# Mutating a nanobody against a Clostridiales RNA-binding protein

The starting design was a nanobody (VHH) set against a helix and a loop of an RNA-binding protein from a Clostridiales bacterium, possibly one domain of it. All structures and binding outcomes here were computed, not measured. Numbering is sequential along each chain, not by an antibody scheme.

Target: MRTIEVGDVVRSTQGRDRGRCFFVLEADARRVTLADGKLRKLASPKRKNRRHVTFVLRPDCPVRDKVLQGRLPIDAEVRKSLAALLAAGDAEG

Starting nanobody: QVQLQESGGGLVQPGGSLRLSCAASGDVSSIEVLGWYRQSPGKQRELVATITSDGYTIHVYSVKGRFTISRENAKNAWYLQMNSLKPEDTGVYYCHAKLKGSPDSWGQGTQVTVSS

This is the structural model for those sequences.
């Protein structure tokens, strides 16, 4: 299992977000900043302790490219990317 | 309902290439996202690449530059071109379809073995 980095997709293991997947927008030694473009929109992302998320996948996609370049993606492309990356069992609900 | 059948797996040396095929039958127009997943012994099934009905593709970073998902609409067929294969690419590769209004469909899998 790799260390979670900016641009990764992670799953929350805690709180009201449990079971949902997000892109990592920012990461420091203790915390990650998350958005899914729906429940945690880009304008109001969620900050969580690293212990409360698990790695899902590292995509090669425009959302990751933008975030690594310090650019902010839009909600719609984040939703589209997550929908394309997740099987039905990871449903956005 | 959609049925999926994979083919094209096999034994190949490191650095070699394979092309996997996924043939779909049934209500093919209901496919919103088609993907390739793989499962190595003792590990969880993981995504490799997806393609949406409008042609948007995403690959996982670990296969960037080596694998390419593509579609041939005339044949209701999807492909995974795998180049520069490594032993860590060994596993059973599954075709997967996310359907509009129906449960997902999975193929039975095709074995890919990369060994010297």
């Amino acid at each position: 299992m790799r260390t979670i980095e900016v641009g990764d997709v992670v799953r929350s293991t805690q709180g009201r977000d449990r079971g949902r997947c997000f892109f990592v927008l920012e990461a420091d030694a203790r915390r990650v900043t998350l958005a899914d473009g729906k429940l945690r929109k880009l304008a109001s992302p969620k900050r969580k302790n690293r212990r409360h998320v698990t790695f899902v996948l590292r995509p090669d996609c425009p959302v990751r490219d933008k975030v690594l370049q310090g650019r902010l993606p839009i909600d719609a492309e984040v939703r589209k990317s997550l929908a394309a990356l997740l099987a039905a069992g990871d449903a956005e609900g | 309902q959609v049925q999926l059948q994979e083919s094209g797996g096999g034994l190949v040396q490191p650095g070699g290439s394979l092309r996997l095929s996924c043939a779909a039958s049934g209500d093919v127009s209901s496919i919103e996202v088609l993907g390739w997943y793989r499962q190595s012994p003792g590990k969880q099934r993981e995504l490799v690449a997806t393609i949406t009905s409008d042609g948007y593709t995403i690959h996982v970073y670990s296969v960037k530059g080596r694998f390419t998902i593509s579609r041939e609409n005339a044949k209701n067929a999807w492909y995974l071109q795998m180049n520069s294969l490594k032993p860590e690419d060994t596993g059973v590769y599954y075709c997967h379809a996310k359907l509009k209004g129906s449960p997902d469909s999975w193929g039975q899998g095709t074995q890919v073995t990369v060994s010297s």

Along the target's helix, binder CDR2 residue Thr50 hydrogen-bonded to the Ala84 backbone, Asp54 formed a salt bridge with Lys80, and Tyr56 lay against Pro62 and Lys80 while hydrogen-bonding to Ser81. Binder Ile58 rested on Cys61, Ser81 and Leu85. In CDR3, Lys98 and Asp104 hydrogen-bonded to the backbones of target Ala83 and Ala88, respectively. At the loop, binder His59 and Tyr61 paired backbone to backbone with target Asp60 and Arg58.

All mutations below were in the binder.

## Trial 1: p.Thr52Ser + p.Tyr56Arg

Set against the starting design, the p.Thr52Ser + p.Tyr56Arg variant showed far inferior predicted binding. It could not be placed reliably on the target. Thr52 had only grazed target Ala84, whereas Tyr56 had made substantial contacts. Replacing that ring with a positive charge near target Lys80 was the likelier cause.

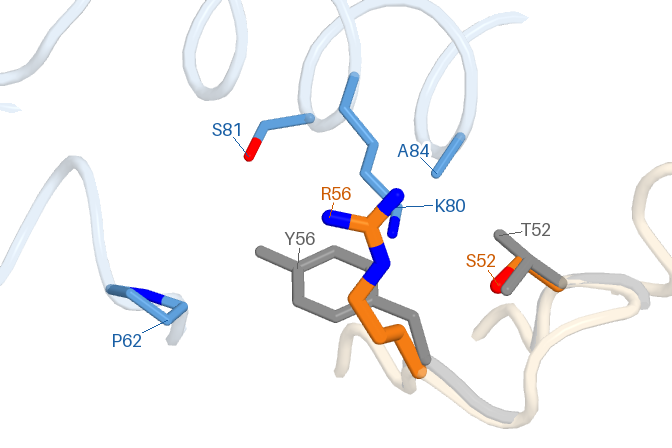
The p.Thr52Ser + p.Tyr56Arg variant laid onto the earlier pose, with old side chains gray, new ones orange, and target Pro62, Lys80, Ser81 and Ala84 blue. Dashes in these pictures mark polar contacts in a single prediction; some don't hold up in repeat predictions, and the text doesn't count them.

## Trial 2: p.Asp54Glu + p.Asp104Leu

The p.Asp54Glu + p.Asp104Leu variant performed worse than the starting design in the predictions. Glu54 kept its charge but lost the salt bridge to target Lys80. Leu104, whose side chain cannot hydrogen-bond, merely brushed target Ala87 and Ala88. Binder Lys98 also lost its hydrogen bond, and new contacts from binder Val33 and Tyr37 apparently did not compensate.

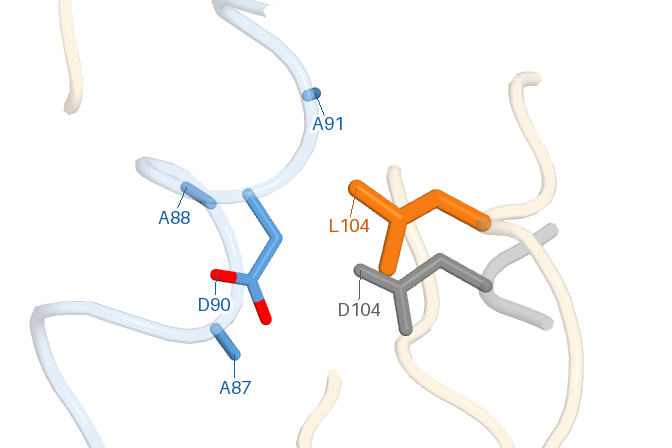
Close-up of p.Asp104Leu with target Ala87, Ala88, Asp90 and Ala91.

## Trial 3: p.Ser53Asp + p.Asp104Asn

Applied to the starting design, p.Ser53Asp + p.Asp104Asn yielded a binder predicted to be tighter. Position 53 had no lasting target contact either way. Asn104 kept the hydrogen bond to the target's Ala88 backbone, and a neutral amide may suit backbone carbonyls better than an acid does. Binder Val33 gained contact with Ala87, and Tyr37 and His96 with Ala88, while Leu47 left target Leu57 and Lys98 lost its hydrogen bond. Neither mutation could be credited alone, and both were carried forward.

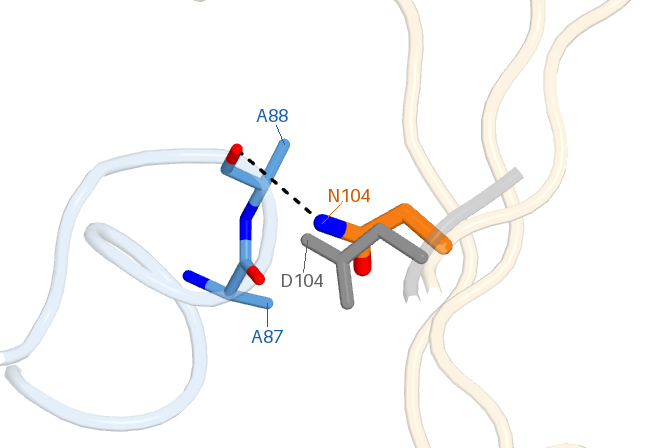
Close-up of p.Asp104Asn with target Ala87 and Ala88.

## Trial 4: p.Thr50Phe + p.Tyr56His

The p.Thr50Phe + p.Tyr56His mutations severely compromised predicted affinity relative to the best design so far. No dependable binding position emerged. Thr50 had sat against target Ala84, probably leaving little room for a phenyl ring, and histidine offered a smaller, more polar surface than tyrosine for target Pro62, Lys80 and Ser81.

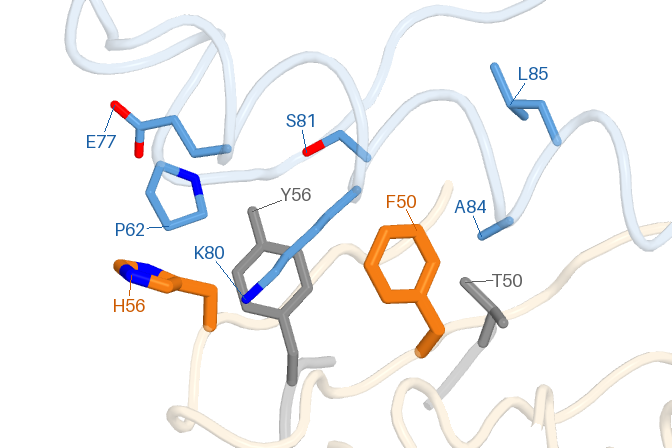
Close-up of p.Thr50Phe + p.Tyr56His with target Pro62, Lys80, Ser81, Ala84 and Leu85.

## Trial 5: p.Tyr56Phe + p.Ile58Tyr

The p.Tyr56Phe + p.Ile58Tyr variant was computed to bind far more weakly than the best design so far. Phe56 retained only target Lys80, having no hydroxyl for Ser81. Tyr58 added target Pro62 and Ala84 to the isoleucine's contacts, but binder Asn104 lost its hydrogen bond. The larger residue may have shifted the nanobody: touching more need not mean fitting better.

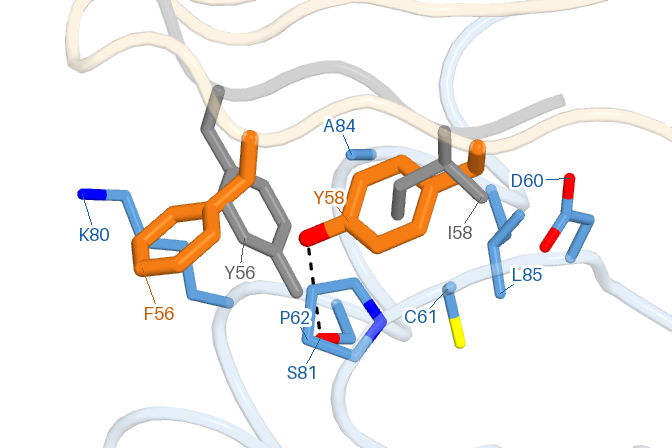
Close-up of p.Tyr56Phe + p.Ile58Tyr with target Cys61, Pro62, Lys80, Ser81, Ala84 and Leu85.

## Trial 6: p.Leu34Val + p.Tyr56Phe

The p.Leu34Val + p.Tyr56Phe variant performed better in the predictions than the best design so far. Position 34, in CDR1, stayed off the target, and Phe56 again lay only on Lys80. Binder Thr50 gained target Leu85, Val33 left Ala84, and Asn104 moved its hydrogen bond from the Ala88 backbone to that of Ala87.

The bond to Ser81 was thus dispensable here, and Tyr58 became the main suspect in trial 5, although Val34 might have helped indirectly. Both mutations were kept.

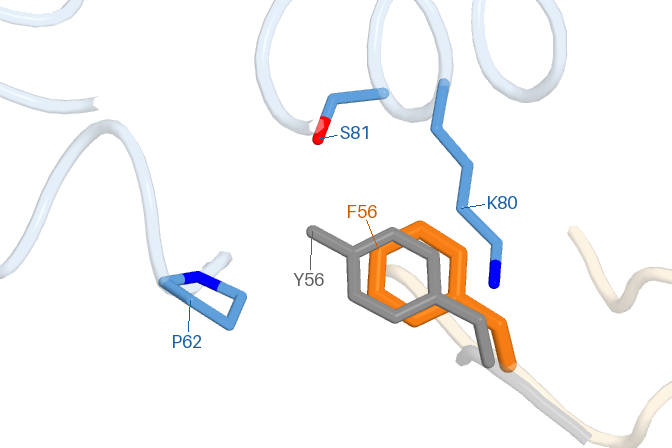
Close-up of p.Tyr56Phe with target Pro62, Lys80 and Ser81.

## Trial 7: p.Thr50Ser + p.Phe56Pro

Applied to this new best, p.Thr50Ser + p.Phe56Pro yielded a looser predicted binder. Ser50 still hydrogen-bonded to target Ala84 but, lacking threonine's methyl group, lost Leu85. Pro56 only skimmed target Pro62, Lys80 and Ser81. The lost nonpolar packing probably outweighed a new hydrogen bond from binder Tyr37 to the Ala88 backbone.

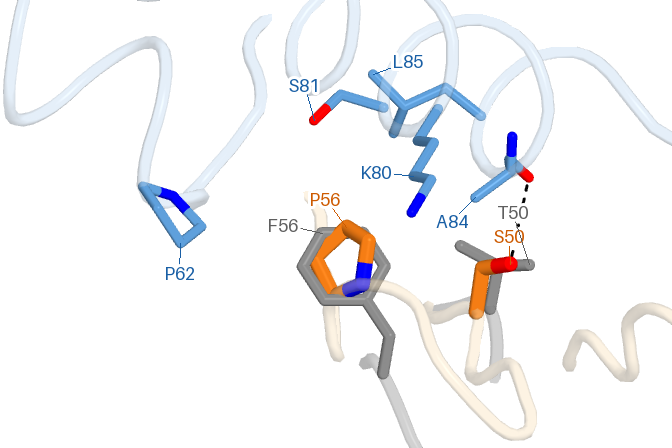
Close-up of p.Thr50Ser + p.Phe56Pro with target Pro62, Lys80, Ser81, Ala84 and Leu85.

## Trial 8: p.Thr52Pro + p.Asn104Leu

The p.Thr52Pro + p.Asn104Leu mutations sharply reduced predicted affinity. Pro52 met target Ala84 more fully than threonine had, but its rigid backbone may have distorted CDR2. Leu104 gave up the hydrogen bond to target Ala87 for glancing contact, much as in trial 2.

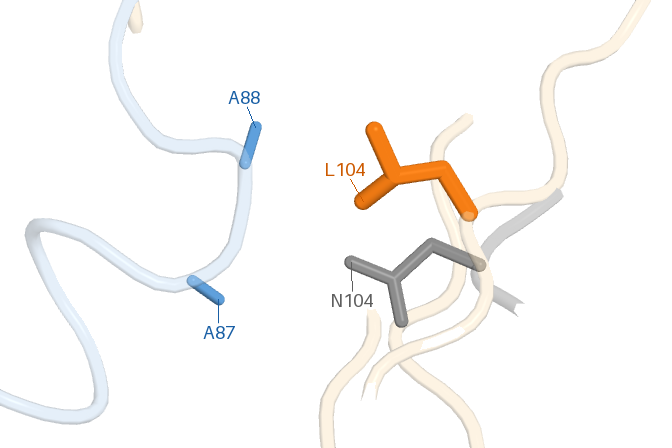
Close-up of p.Asn104Leu with target Ala87 and Ala88.

## Trial 9: p.Val33Thr + p.Ile58Leu

Beside the best design so far, the p.Val33Thr + p.Ile58Leu variant had far inferior modelled binding. Its placement was too uncertain to read contacts from. Threonine introduced a hydroxyl where valine had met target Ala87, and leucine moved the branch point of a side chain that had rested on Cys61, Ser81 and Leu85. Either could have disturbed the fit.

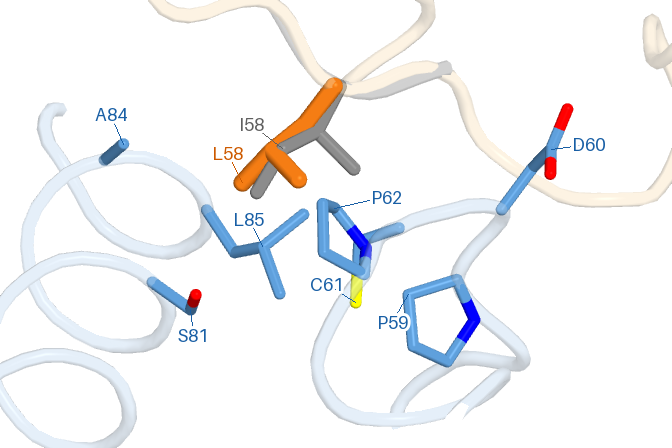
Close-up of p.Ile58Leu with target Cys61, Ser81, Leu85 and their neighbors.

## Trial 10: p.Thr50Val + p.Asp54Asn

The p.Thr50Val + p.Asp54Asn variant was predicted to perform on par with the best design so far. Val50 stayed against target Ala84 but lost the hydrogen bond and the Leu85 contact, while Asn54 lost the salt bridge to Lys80. Neither polar bond therefore seemed essential, and valine's threonine-like shape may have sufficed. The pair was not adopted.

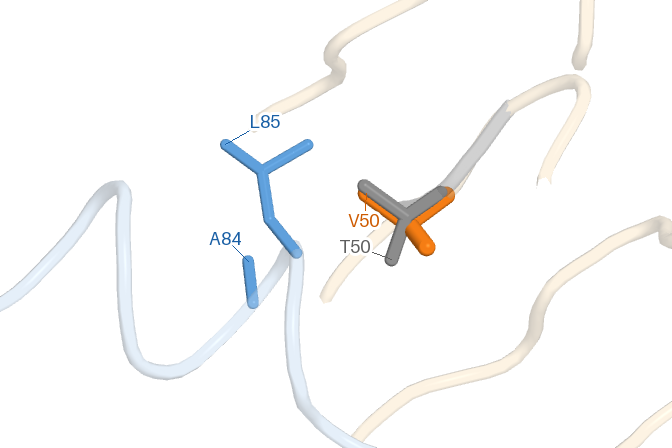
Close-up of p.Thr50Val with target Ala84 and Leu85.

## Trial 11: p.Val33Asn + p.Asn104Gly

Together, p.Val33Asn + p.Asn104Gly yielded a binder expected to be looser than the best design so far. Asn33 still lay on target Ala87, though an amide is a poorer partner for a methyl group. Gly104 lost its hold on the target, and binder Thr50 slipped off Leu85. Losing the hydrogen bond at 104 plausibly contributed.

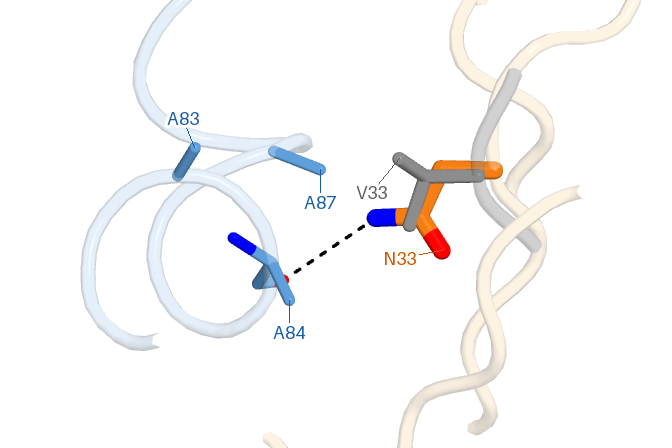
Close-up of p.Val33Asn with target Ala83, Ala84 and Ala87.

## Trial 12: p.His59Arg + p.Lys98Thr

The p.His59Arg + p.Lys98Thr mutations greatly compromised computed affinity. Arg59 kept the backbone pairing with target Asp60 and added a salt bridge to it, and Thr98 touched Ala87 as lysine had. Elsewhere, binder Thr50 lost Leu85 and Asn104 lost its hydrogen bond. A gain at the loop may have cost fit at the helix, though the contacts hardly explained so large a drop.

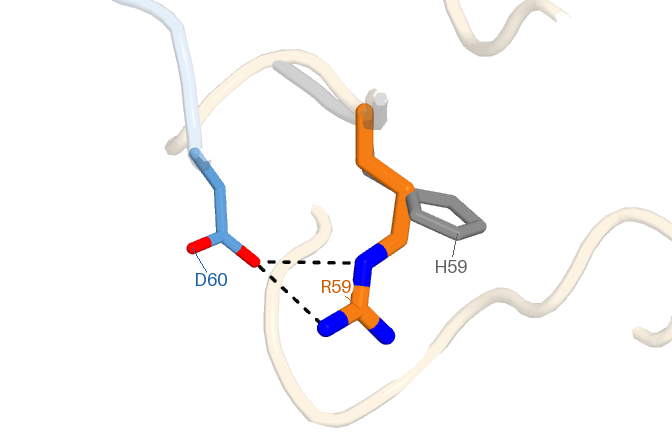
Close-up of p.His59Arg with target Asp60.

## Trial 13: p.Thr50Asn + p.Phe56Gln

The p.Thr50Asn + p.Phe56Gln variant showed predicted binding far inferior to that of the best design so far. Asn50 kept the hydrogen bond to target Ala84 but lost Leu85, and Gln56 scarcely reached Lys80. As in trial 7, that bond did not rescue thinner packing. A flat ring probably suited the lysine's hydrocarbon stem better than a flexible amide.

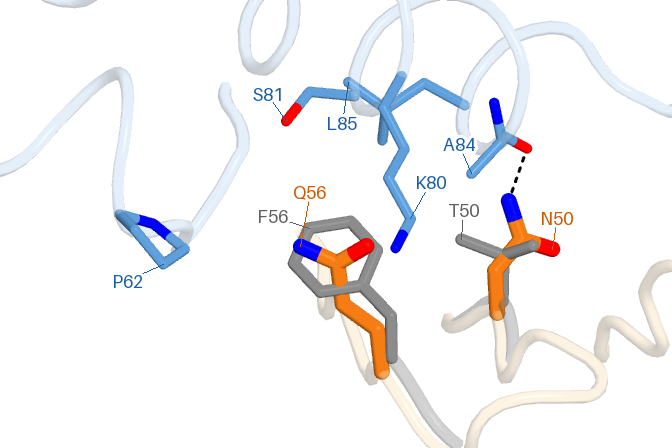
Close-up of p.Thr50Asn + p.Phe56Gln with target Pro62, Lys80, Ser81, Ala84 and Leu85.

## Trial 14: p.Thr50Tyr + p.Thr52Ile

The p.Thr50Tyr + p.Thr52Ile variant performed far worse in the predictions than the best design so far. It settled into no trustworthy pose. Both mutations added bulk facing target Ala84, and the parallel with Phe50 in trial 4 suggested that a ring at position 50 crowded the helix.

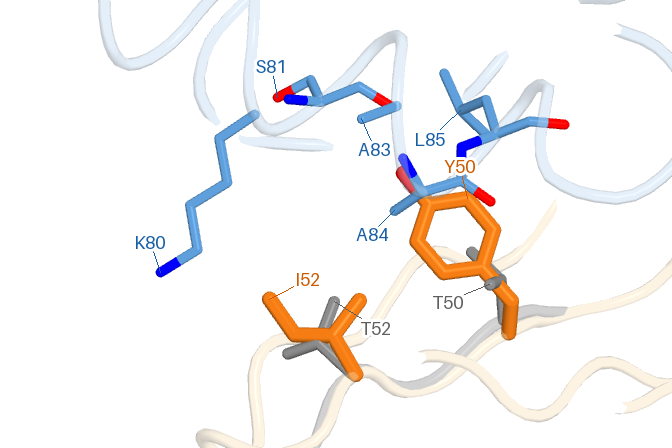
The p.Thr50Tyr + p.Thr52Ile variant laid onto the earlier pose, with target Lys80, Ser81, Ala83, Ala84 and Leu85.

## Trial 15: p.Ile58Leu + p.Asn104His

Applied to the best design so far, p.Ile58Leu + p.Asn104His yielded a looser modelled binder. Leu58 preserved the contacts with target Cys61, Ser81 and Leu85. His104 lost the Ala87 hydrogen bond and only grazed Ala88, making it the more visible suspect. Because Leu58 allowed a defined pose here, it probably did not act alone in trial 9.

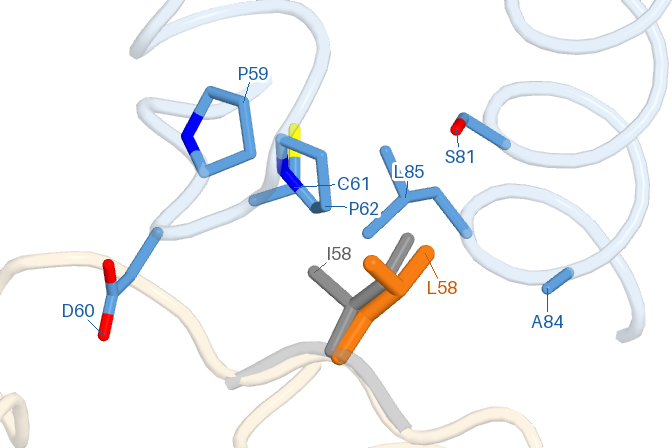
Close-up of p.Ile58Leu with target Cys61, Ser81, Leu85 and their neighbors.

## Trial 16: p.Phe56Trp + p.His96Met

The p.Phe56Trp + p.His96Met mutations lowered predicted affinity. Trp56 lay on target Lys80 like phenylalanine, gaining no new partner from its size. Met96, in CDR3, added target Ala87 to the Ala88 contact. These contacts did not explain the decline.

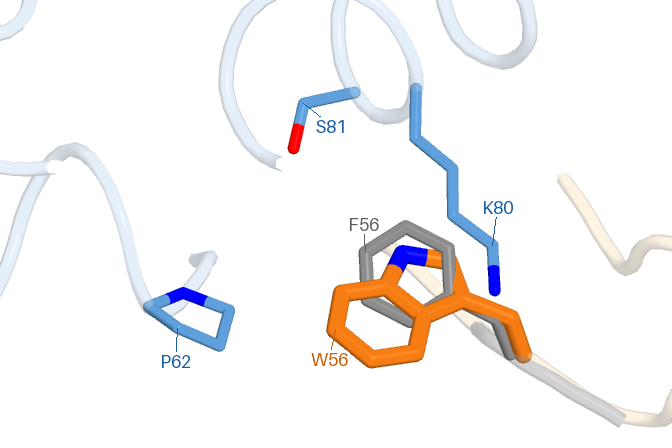
Close-up of p.Phe56Trp with target Pro62, Lys80 and Ser81.

## Trial 17: p.His59Leu + p.Asn104Ile

Compared with the best design so far, the p.His59Leu + p.Asn104Ile variant had far inferior computed binding. Leu59 kept the pairing with target Asp60, which used only backbone atoms. Ile104 traded the Ala87 hydrogen bond for packing on Ala88, again suggesting that nonpolar contact was a poor substitute there.

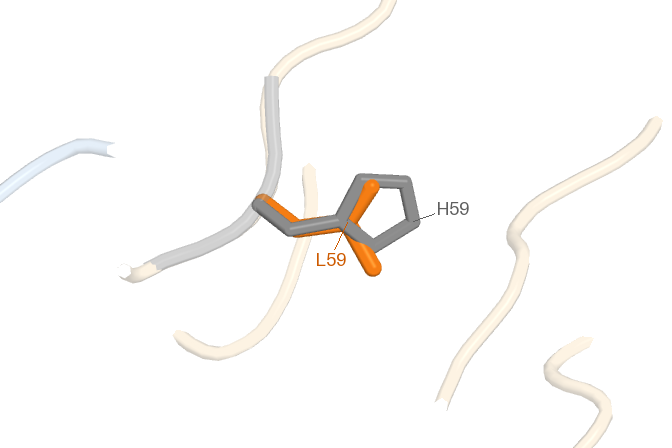
Close-up of p.His59Leu, with no target residue near enough to be drawn.

## What the target wants from a binder

The overall best came from trial 6. It carried p.Leu34Val + p.Ser53Asp + p.Tyr56Phe + p.Asp104Asn and was predicted to bind far better than the starting design, with a confidently modelled interface.

Final nanobody: QVQLQESGGGLVQPGGSLRLSCAASGDVSSIEVVGWYRQSPGKQRELVATITDDGFTIHVYSVKGRFTISRENAKNAWYLQMNSLKPEDTGVYYCHAKLKGSPNSWGQGTQVTVSS

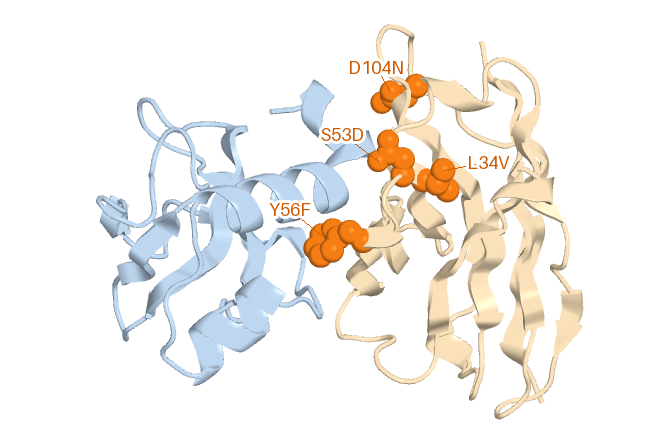
The whole final complex, with the target pale blue, the binder pale orange, and side chains that differ from the start as orange spheres.

Because mutations came in pairs, preferences at single positions remained inferences. Along the target's helix, the predictions favored a close, largely nonpolar fit: a small branched residue, threonine or valine, at binder position 50 against Ala84; isoleucine at 58 against Cys61, Ser81 and Leu85; and a phenyl ring at 56 on Lys80. Binder Val33 and Lys98 covered target Ala87, while Tyr37, His96 and Trp106 surrounded Ala88. At 104, they favored a small polar side chain able to hydrogen-bond to the target's backbone, with asparagine in the best design.

At the loop, the favored design kept binder His59 and Tyr61 paired with the target's backbone, Lys64 in a salt bridge with Asp60, and Leu47 on the neighboring Leu57 and Leu85. The salt bridge from binder Asp54 to Lys80 remained but seemed optional.

The predictions disfavored variants with rings at binder positions 50 or 58, anything tried other than phenylalanine or tyrosine at 56, polar replacements at 33, or leucine, isoleucine, glycine or histidine at 104. Variants altered at 52, 59, 96 or 98 also fared worse, even when the new side chain added a contact.